Mutating a minibinder against an XRE-family transcriptional regulator

The starting design is a three-helix minibinder of 67 residues. It sits against a mostly helical surface of its target, a transcriptional regulator with an XRE-family HTH domain from the Rhizobium/Agrobacterium group.

Target sequence: MLSKGKVPHAIDVEVGSRVRVRRKILGMSQTQLAESLGVTFQQVQKYEKGSNRIVASRLQNMAEILSVPISYFFGESALSSIVSDVKTELSEGRDLTAFVETPEATEINIAFSKIKSPIVRKRIVVLLTSIADALKPQ

Starting binder: EFIVDSLLEEFKELLKKMTREQKITIARKAIRLIIDLANSGKPITDADAIMANIYSQFIAEARRLLN

Predicted structure:
């Protein structure tokens, strides 16, 4: 098998970025995820970039390991995850671009850096935190 | 300041009544508004007034979605 694909499919890029984001939220290394899945860490890197498609059975295993429903990797739950990631990164003061690679999260990170008022920044964090808390599964 | 806090609490109460799909809609609008605010180039001369306006917009949108 082989040779590499050329341009990753958009859905595989989306799924891979959500795997990466959730893994980082849990504090899990690529090596730890690879061990849990029974694959090499190079395969995890390719999954996260979307250059290797994740077969459905492996995606189910990822969902279990990462403690999310499989729907997390598709569609509308991405937005709630991004809002939660932004809340976490702002609270910890870390560089958000290292954790979130979706176009929406990148755009938010850049936009938030342009807002200089400490009061506005704090109130935006409170707003996003409120929405993210309301979206958490119960 | 006190008004801003009261508006936030009203918004939080409306969030409790919303479905997951409605909450996702609100989240998307929040993200878009933050991007628009950052790119507007408007000076922030009264942070409390800006945030009261933003929270009021989200209260109105939440009520529209619940209707």
């Amino acid at each position: 098998m082989l040779s590499k694909g050329k341009v990753p499919h958009a859905i595989d890029v989306e799924v891979g970025s959500r795997v990466r984001v959730r893994r980082k939220i849990l504090g899990m290394s690529q090596t730890q995820l690879a061990e849990s899945l029974g694959v090499t860490f190079q395969q995890v890197q390719k999954y996260e970039k979307g250059s290797n498609r994740i077969v459905a059975s492996r995606l189910q295993n990822m969902a279990e390991i990462l403690s999310v429903p499989i729907s997390y990797f598709f569609g509308e739950s991405a937005l709630s995850s991004i809002v939660s990631d932004v809340k976490t990164e702002l609270s910890e003061g870390r560089d958000l671009t290292a954790f979130v690679e979706t176009p929406e999260a990148t755009e938010i990170n850049i936009a938030f850096s342009k807002i200089k008022s400490p009061i506005v920044r704090k109130r935006i964090v409170v707003l996003l935190t409120s929405i993210a808390d309301a979206l958490k599964p119960q | 300041e006190f008004i801003v806090d009261s508006l936030l609490e009203e918004f939080k109460e409306l969030l409790k009544k919303m479905t997951r799909e409605q909450k996702i809609t609100i989240a998307r609008k929040a993200i878009r508004l933050i991007i628009d605010l950052a790119n507007s180039g408007k000076p922030i001369t009264d942070a409390d007034a800006i945030m009261a306006n933003i929270y009021s917009q989200f209260i109105a949108e939440a009520r529209r979605l619940l209707n």

The binder's first helix lays F11 and L15 against the target's last helix, around I131, while binder D5 forms a salt bridge with target R123. The second helix sets I31 and I35 on target I108, and the third brings M51, Y55 and F58 to the stretch from target V120 to L127. All structures and outcomes here are a model's predictions, unverified by experiment.

1. Problem: In the model, do A38G and I50T tighten or loosen the complex? Solution: They tighten it, and both are carried forward. In helix 2, A38 rests on target A111 and I115, whereas glycine only grazes them and K114. In helix 3, T50 brushes target V120, where I50 has no steady contact. Binder I34 also gains target F112. Losing a methyl group may let helix 2 settle differently, but neither mutation can be credited alone.

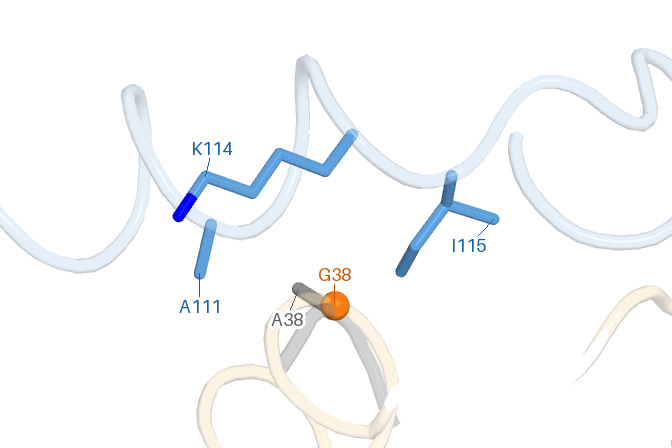
A38G beside target A111, K114 and I115, with the old binder overlaid on the new pose, the old side chain gray, the new residue orange and the target blue. The close-ups each come from a single predicted structure, whose polar contacts are dashed; the description keeps to bonds found in a majority of the models.

2. Problem: Are E1K and I31T likely to make the binder stickier? Solution: No, likely far less sticky, and the model cannot place it reliably. Beforehand, the terminal E1 grazes target R123 and I31 packs against target I108. A polar threonine may weaken that packing, or lysine may repel the arginine.

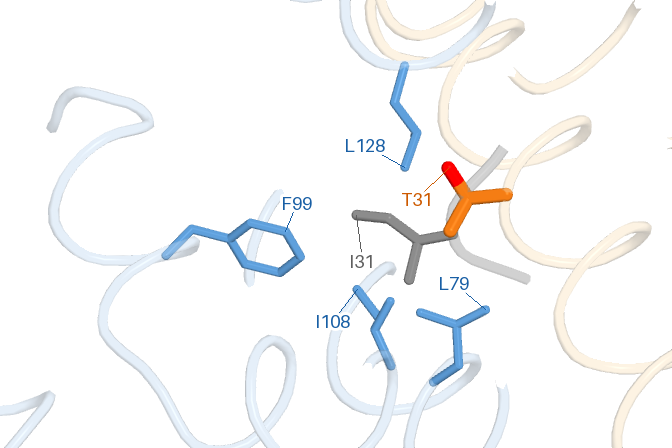
I31T overlaid on the earlier pose, near target L79, F99, I108 and L128.

3. Problem: Following A47P, how does binding compare with the best design so far? Solution: It is predicted to be comparable, and alanine stays. Both residues lean on target I119. Proline may be tolerated because it lies near the start of helix 3, where its missing backbone hydrogen matters little.

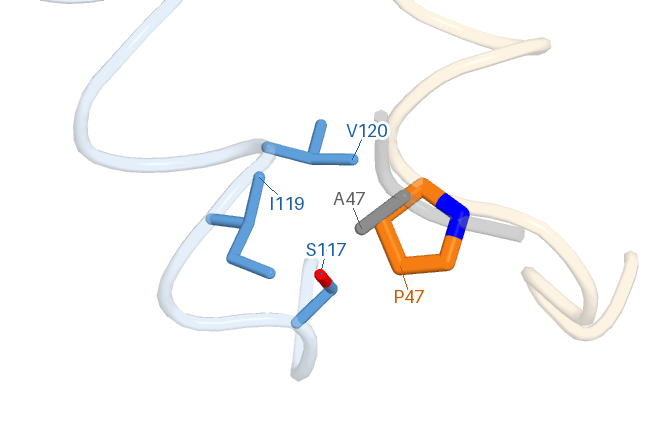
A47P beside target S117, I119 and V120.

4. Problem: Does L33F tighten or loosen the modelled complex? Solution: It loosens it greatly, leaving no dependable pose. L33, in helix 2, has no lasting target contact, so the interface does not explain this. The ring may disturb the binder's own packing.

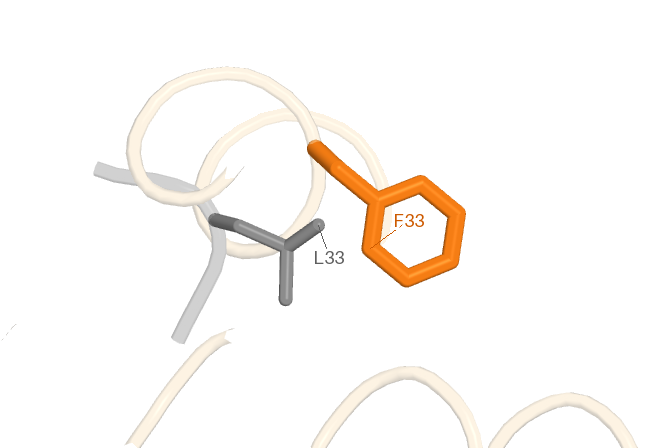
L33F overlaid on the earlier pose, with no target residue close enough to draw.

5. Problem: Are A27G and I44M likely to make the binder stickier? Solution: No, likely much less sticky, with its placement uncertain. A27 lightly touches target I131, and the loop residue I44 rests on target S117 and V120. Glycine could destabilize helix 2, or flexible methionine could fit less snugly than isoleucine.

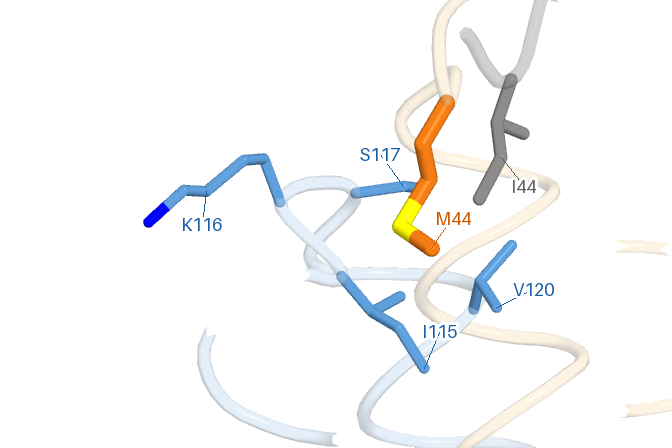
I44M overlaid on the earlier pose, near target I115, K116, S117 and V120.

6. Problem: Following F11Y, how does binding compare with the best design so far? Solution: It is predicted to be far worse, with no convincing pose. F11 lies against target L127 and I131. Tyrosine adds only a hydroxyl, which probably finds neither room nor a hydrogen-bond partner among these hydrophobic side chains.

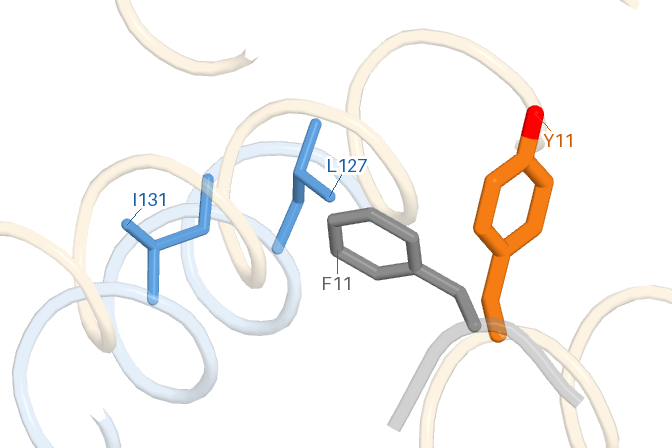
F11Y overlaid on the earlier pose, near target L127 and I131.

7. Problem: Do R32N and L33Y tighten or loosen the modelled complex? Solution: They loosen it sharply, and no reliable arrangement emerges. Neither helix 2 position steadily touches the target in the best design so far, although R32 pairs with target E107 in the starting design. Round 4 suggests that a ring at position 33 could be enough to cause the loss.

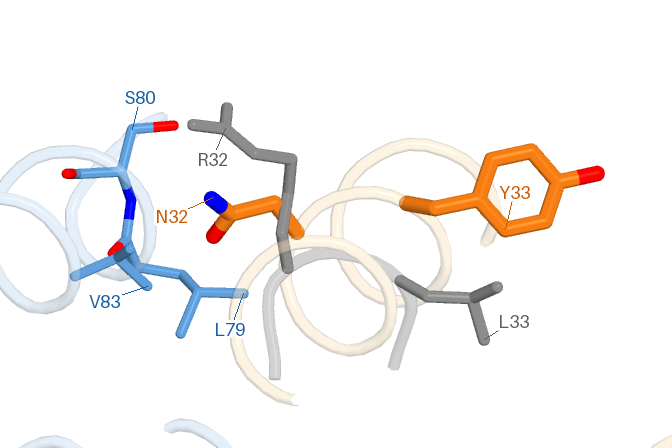
R32N and L33Y overlaid on the earlier pose, near target L79, S80 and V83.

8. Problem: Are K12Y and I31E likely to make the binder stickier? Solution: No, likely far less sticky, and its pose is unresolved. Beforehand, K12 in helix 1 lies on target S130, and I31 on target I108. Burying a charge beside isoleucine is probably costly. This echoes round 2, though neither round isolates position 31.

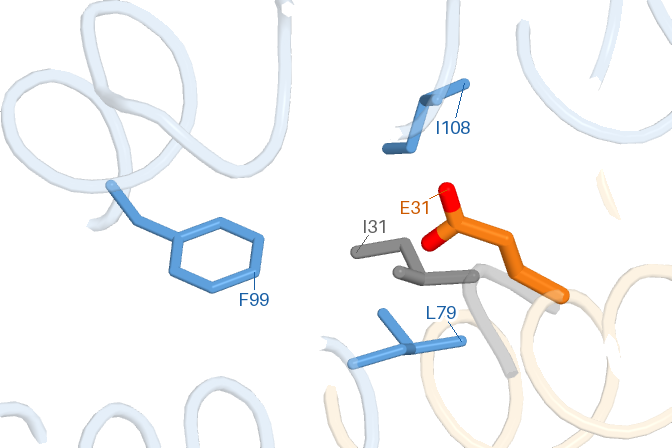
I31E overlaid on the earlier pose, near target L79, F99 and I108.

9. Problem: Following E1Y and R28F, how does binding compare with the best design so far? Solution: It is computed to be much worse, without a trustworthy pose. E1 only skims target R123, and R28 in helix 2 skims target L90. Both mutations trade a charge for an aromatic ring, but such faint contacts do not explain the loss.

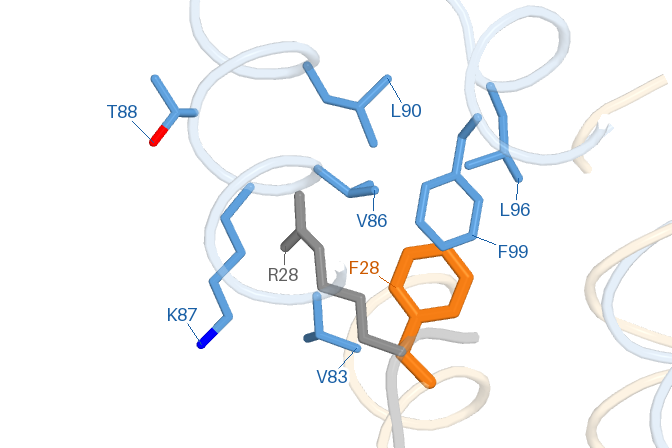
R28F overlaid on the earlier pose, near target residues including V83, V86, L90 and F99.

10. Problem: Do D5Y and R20N tighten or loosen the modelled complex? Solution: They loosen it. Y5 gives up the salt bridge to target R123. In helix 2, N20 touches target L135 but lacks the longer arginine's hydrogen bond to its backbone. Binder I35 also loses its packing with target E107, and binder Y55 with target R123. Either missing polar link could contribute.

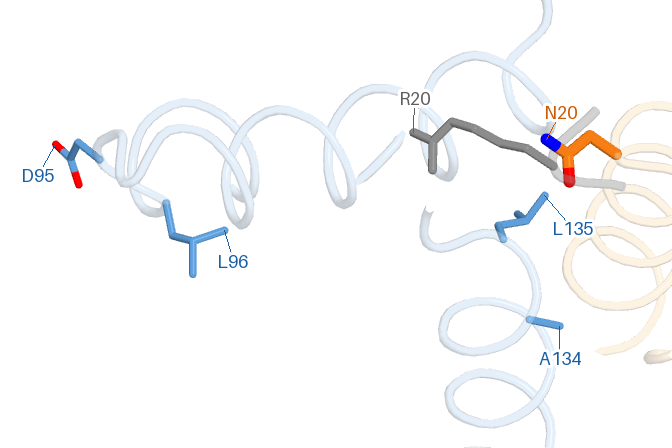
R20N beside target D95, L96, A134 and L135.

11. Problem: Is E1S likely to make the binder stickier? Solution: Yes, likely stickier, and it is carried forward. Serine grazes target R123 just as glutamate does, so the contacts offer no explanation. Serine often caps the start of a helix and might steady helix 1.

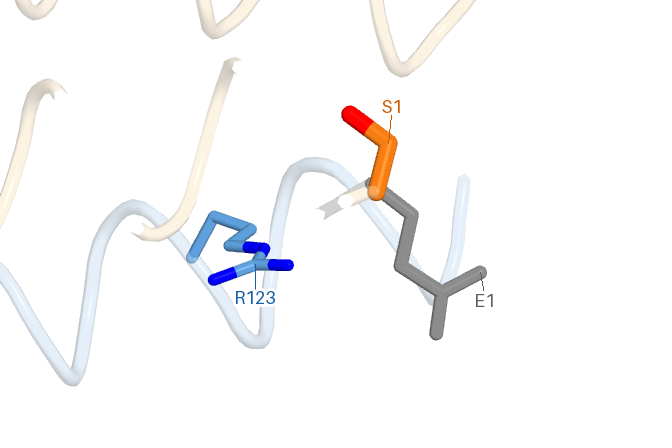
E1S beside target R123.

12. Problem: With S1 in place, how does A47P compare with the best design so far? Solution: Predicted binding is again comparable, and alanine is retained. Proline keeps the contact with target I119, suggesting that either compact side chain suffices.

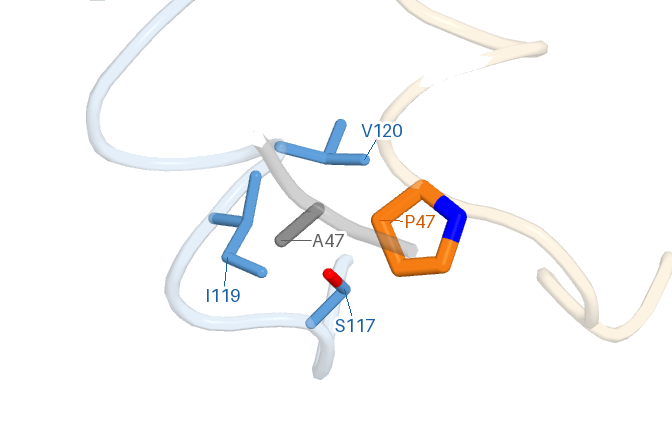
A47P with target S117, I119 and V120.

13. Problem: Does I26F tighten or loosen the modelled complex? Solution: It loosens it severely, and the binder has no clear placement. I26 meets target I131 from helix 2. Phenylalanine is also hydrophobic, so its size and flat shape are the likelier difficulty.

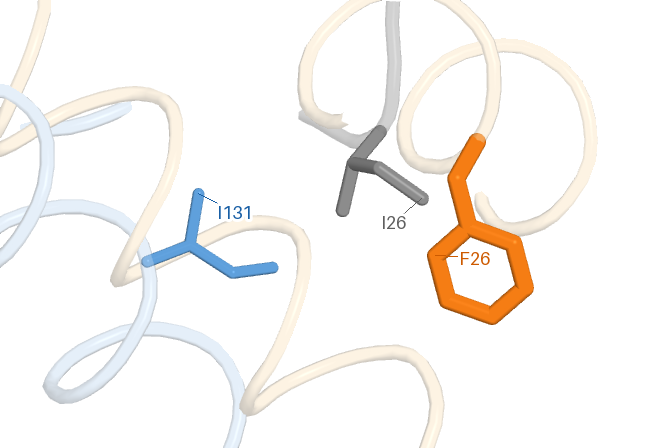
I26F overlaid on the earlier pose, near target I131.

14. Problem: Is L15I likely to make the binder stickier? Solution: No, likely much less sticky. Isoleucine keeps target I131 and A134 but loses S130. The salt bridge with target R123 passes from binder D5 to D48, while binder I34 and Y55 lose their packing with target F112 and R123, respectively. Branching closer to the backbone may shift how the helices sit.

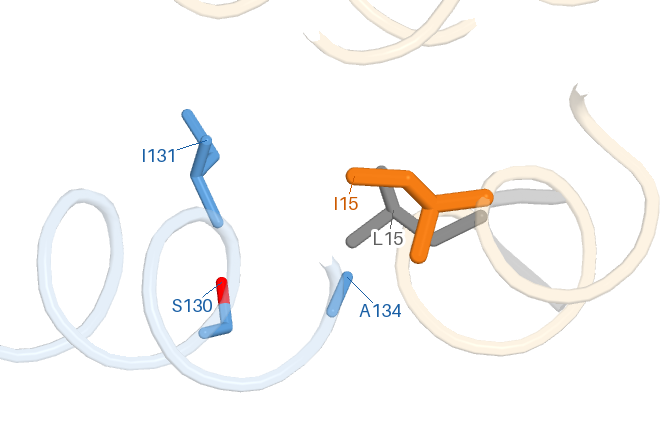
L15I beside target S130, I131 and A134.

15. Problem: Following I24R, how does binding compare with the best design so far? Solution: It is predicted to be far worse. In helix 2, I24 brushes target E89 and L135, and arginine keeps only the latter. Binder L15, I34 and Y55 lose their packing with target S130, F112 and R123, respectively, so the long, charged side chain may unsettle the wider fit.

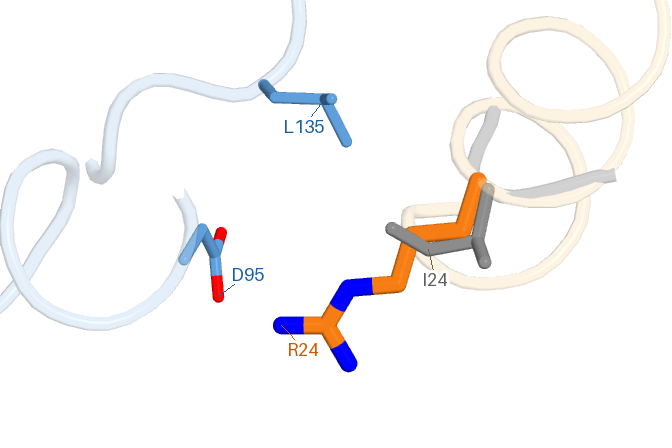
I24R near target D95 and L135, with the old binder overlaid on the new pose.

16. Problem: Does F58L tighten or loosen the modelled complex? Solution: It tightens it, and the mutation is kept. Leucine preserves this helix 3 contact with target L127, and binder I34 gains target I108. Yet binder L8, L15 and I26 lose target V126, S130 and I131, respectively. The smaller side chain may let the bundle seat better, though the contacts alone do not account for the gain.

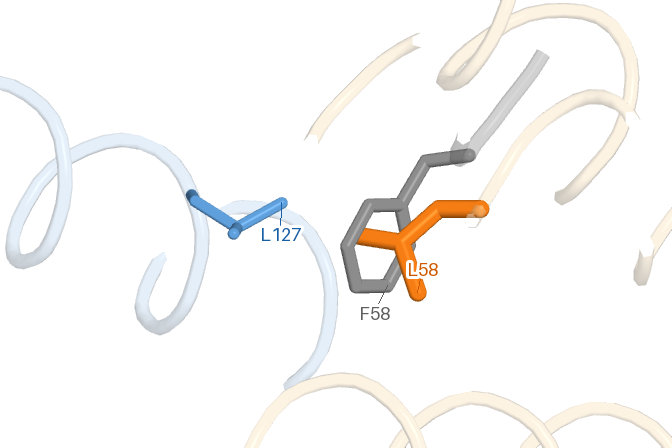
F58L beside target L127.

17. Problem: Is I35M likely to make the binder stickier? Solution: No, likely far less sticky, with no settled pose. From helix 2, I35 fits against target E107, I108 and A111. Its compact, branched shape probably suits that patch better than a longer, flexible methionine.

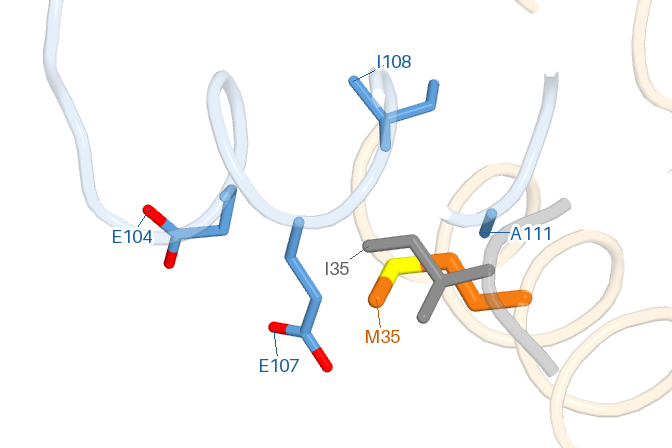
I35M overlaid on the earlier pose, near target E104, E107, I108 and A111.

The best design overall carries E1S, A38G, I50T and F58L. It is predicted to bind far better than the start, with a confidently modelled interface.

Final binder: SFIVDSLLEEFKELLKKMTREQKITIARKAIRLIIDLGNSGKPITDADATMANIYSQLIAEARRLLN

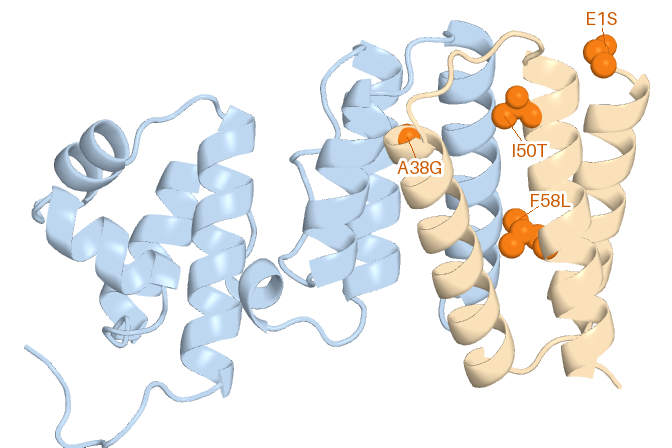
The final complex, with the target pale blue, the binder pale orange and the side chains that differ from the start as orange spheres.

The predictions favor a closely fitted hydrophobic face over target I108, I124, L127 and I131. On the binder, that means phenylalanine at 11, leucine at 15 and 58, and isoleucine at 26 and 35, with I34, M51 and Y55 completing the surface. Paired mutations also suggest keeping I31 and I44. Around this face, the modelled interface links binder D5 to target R123, R32 to target E107, N39 to target K114, and R20 and K23 to the backbone of target L135 and A134.

Elsewhere on the binder, the predictions favor serine at 1 and the G38 and T50 pair, and accept alanine or proline at 47. They disfavor aromatic rings at 26 and 33, a hydroxyl on the ring at 11, arginine at 24 and, less certainly, polar residues at 31. Even conservative swaps at 15 and 35 are predicted to be costly, so shape appears to matter as much as hydrophobicity.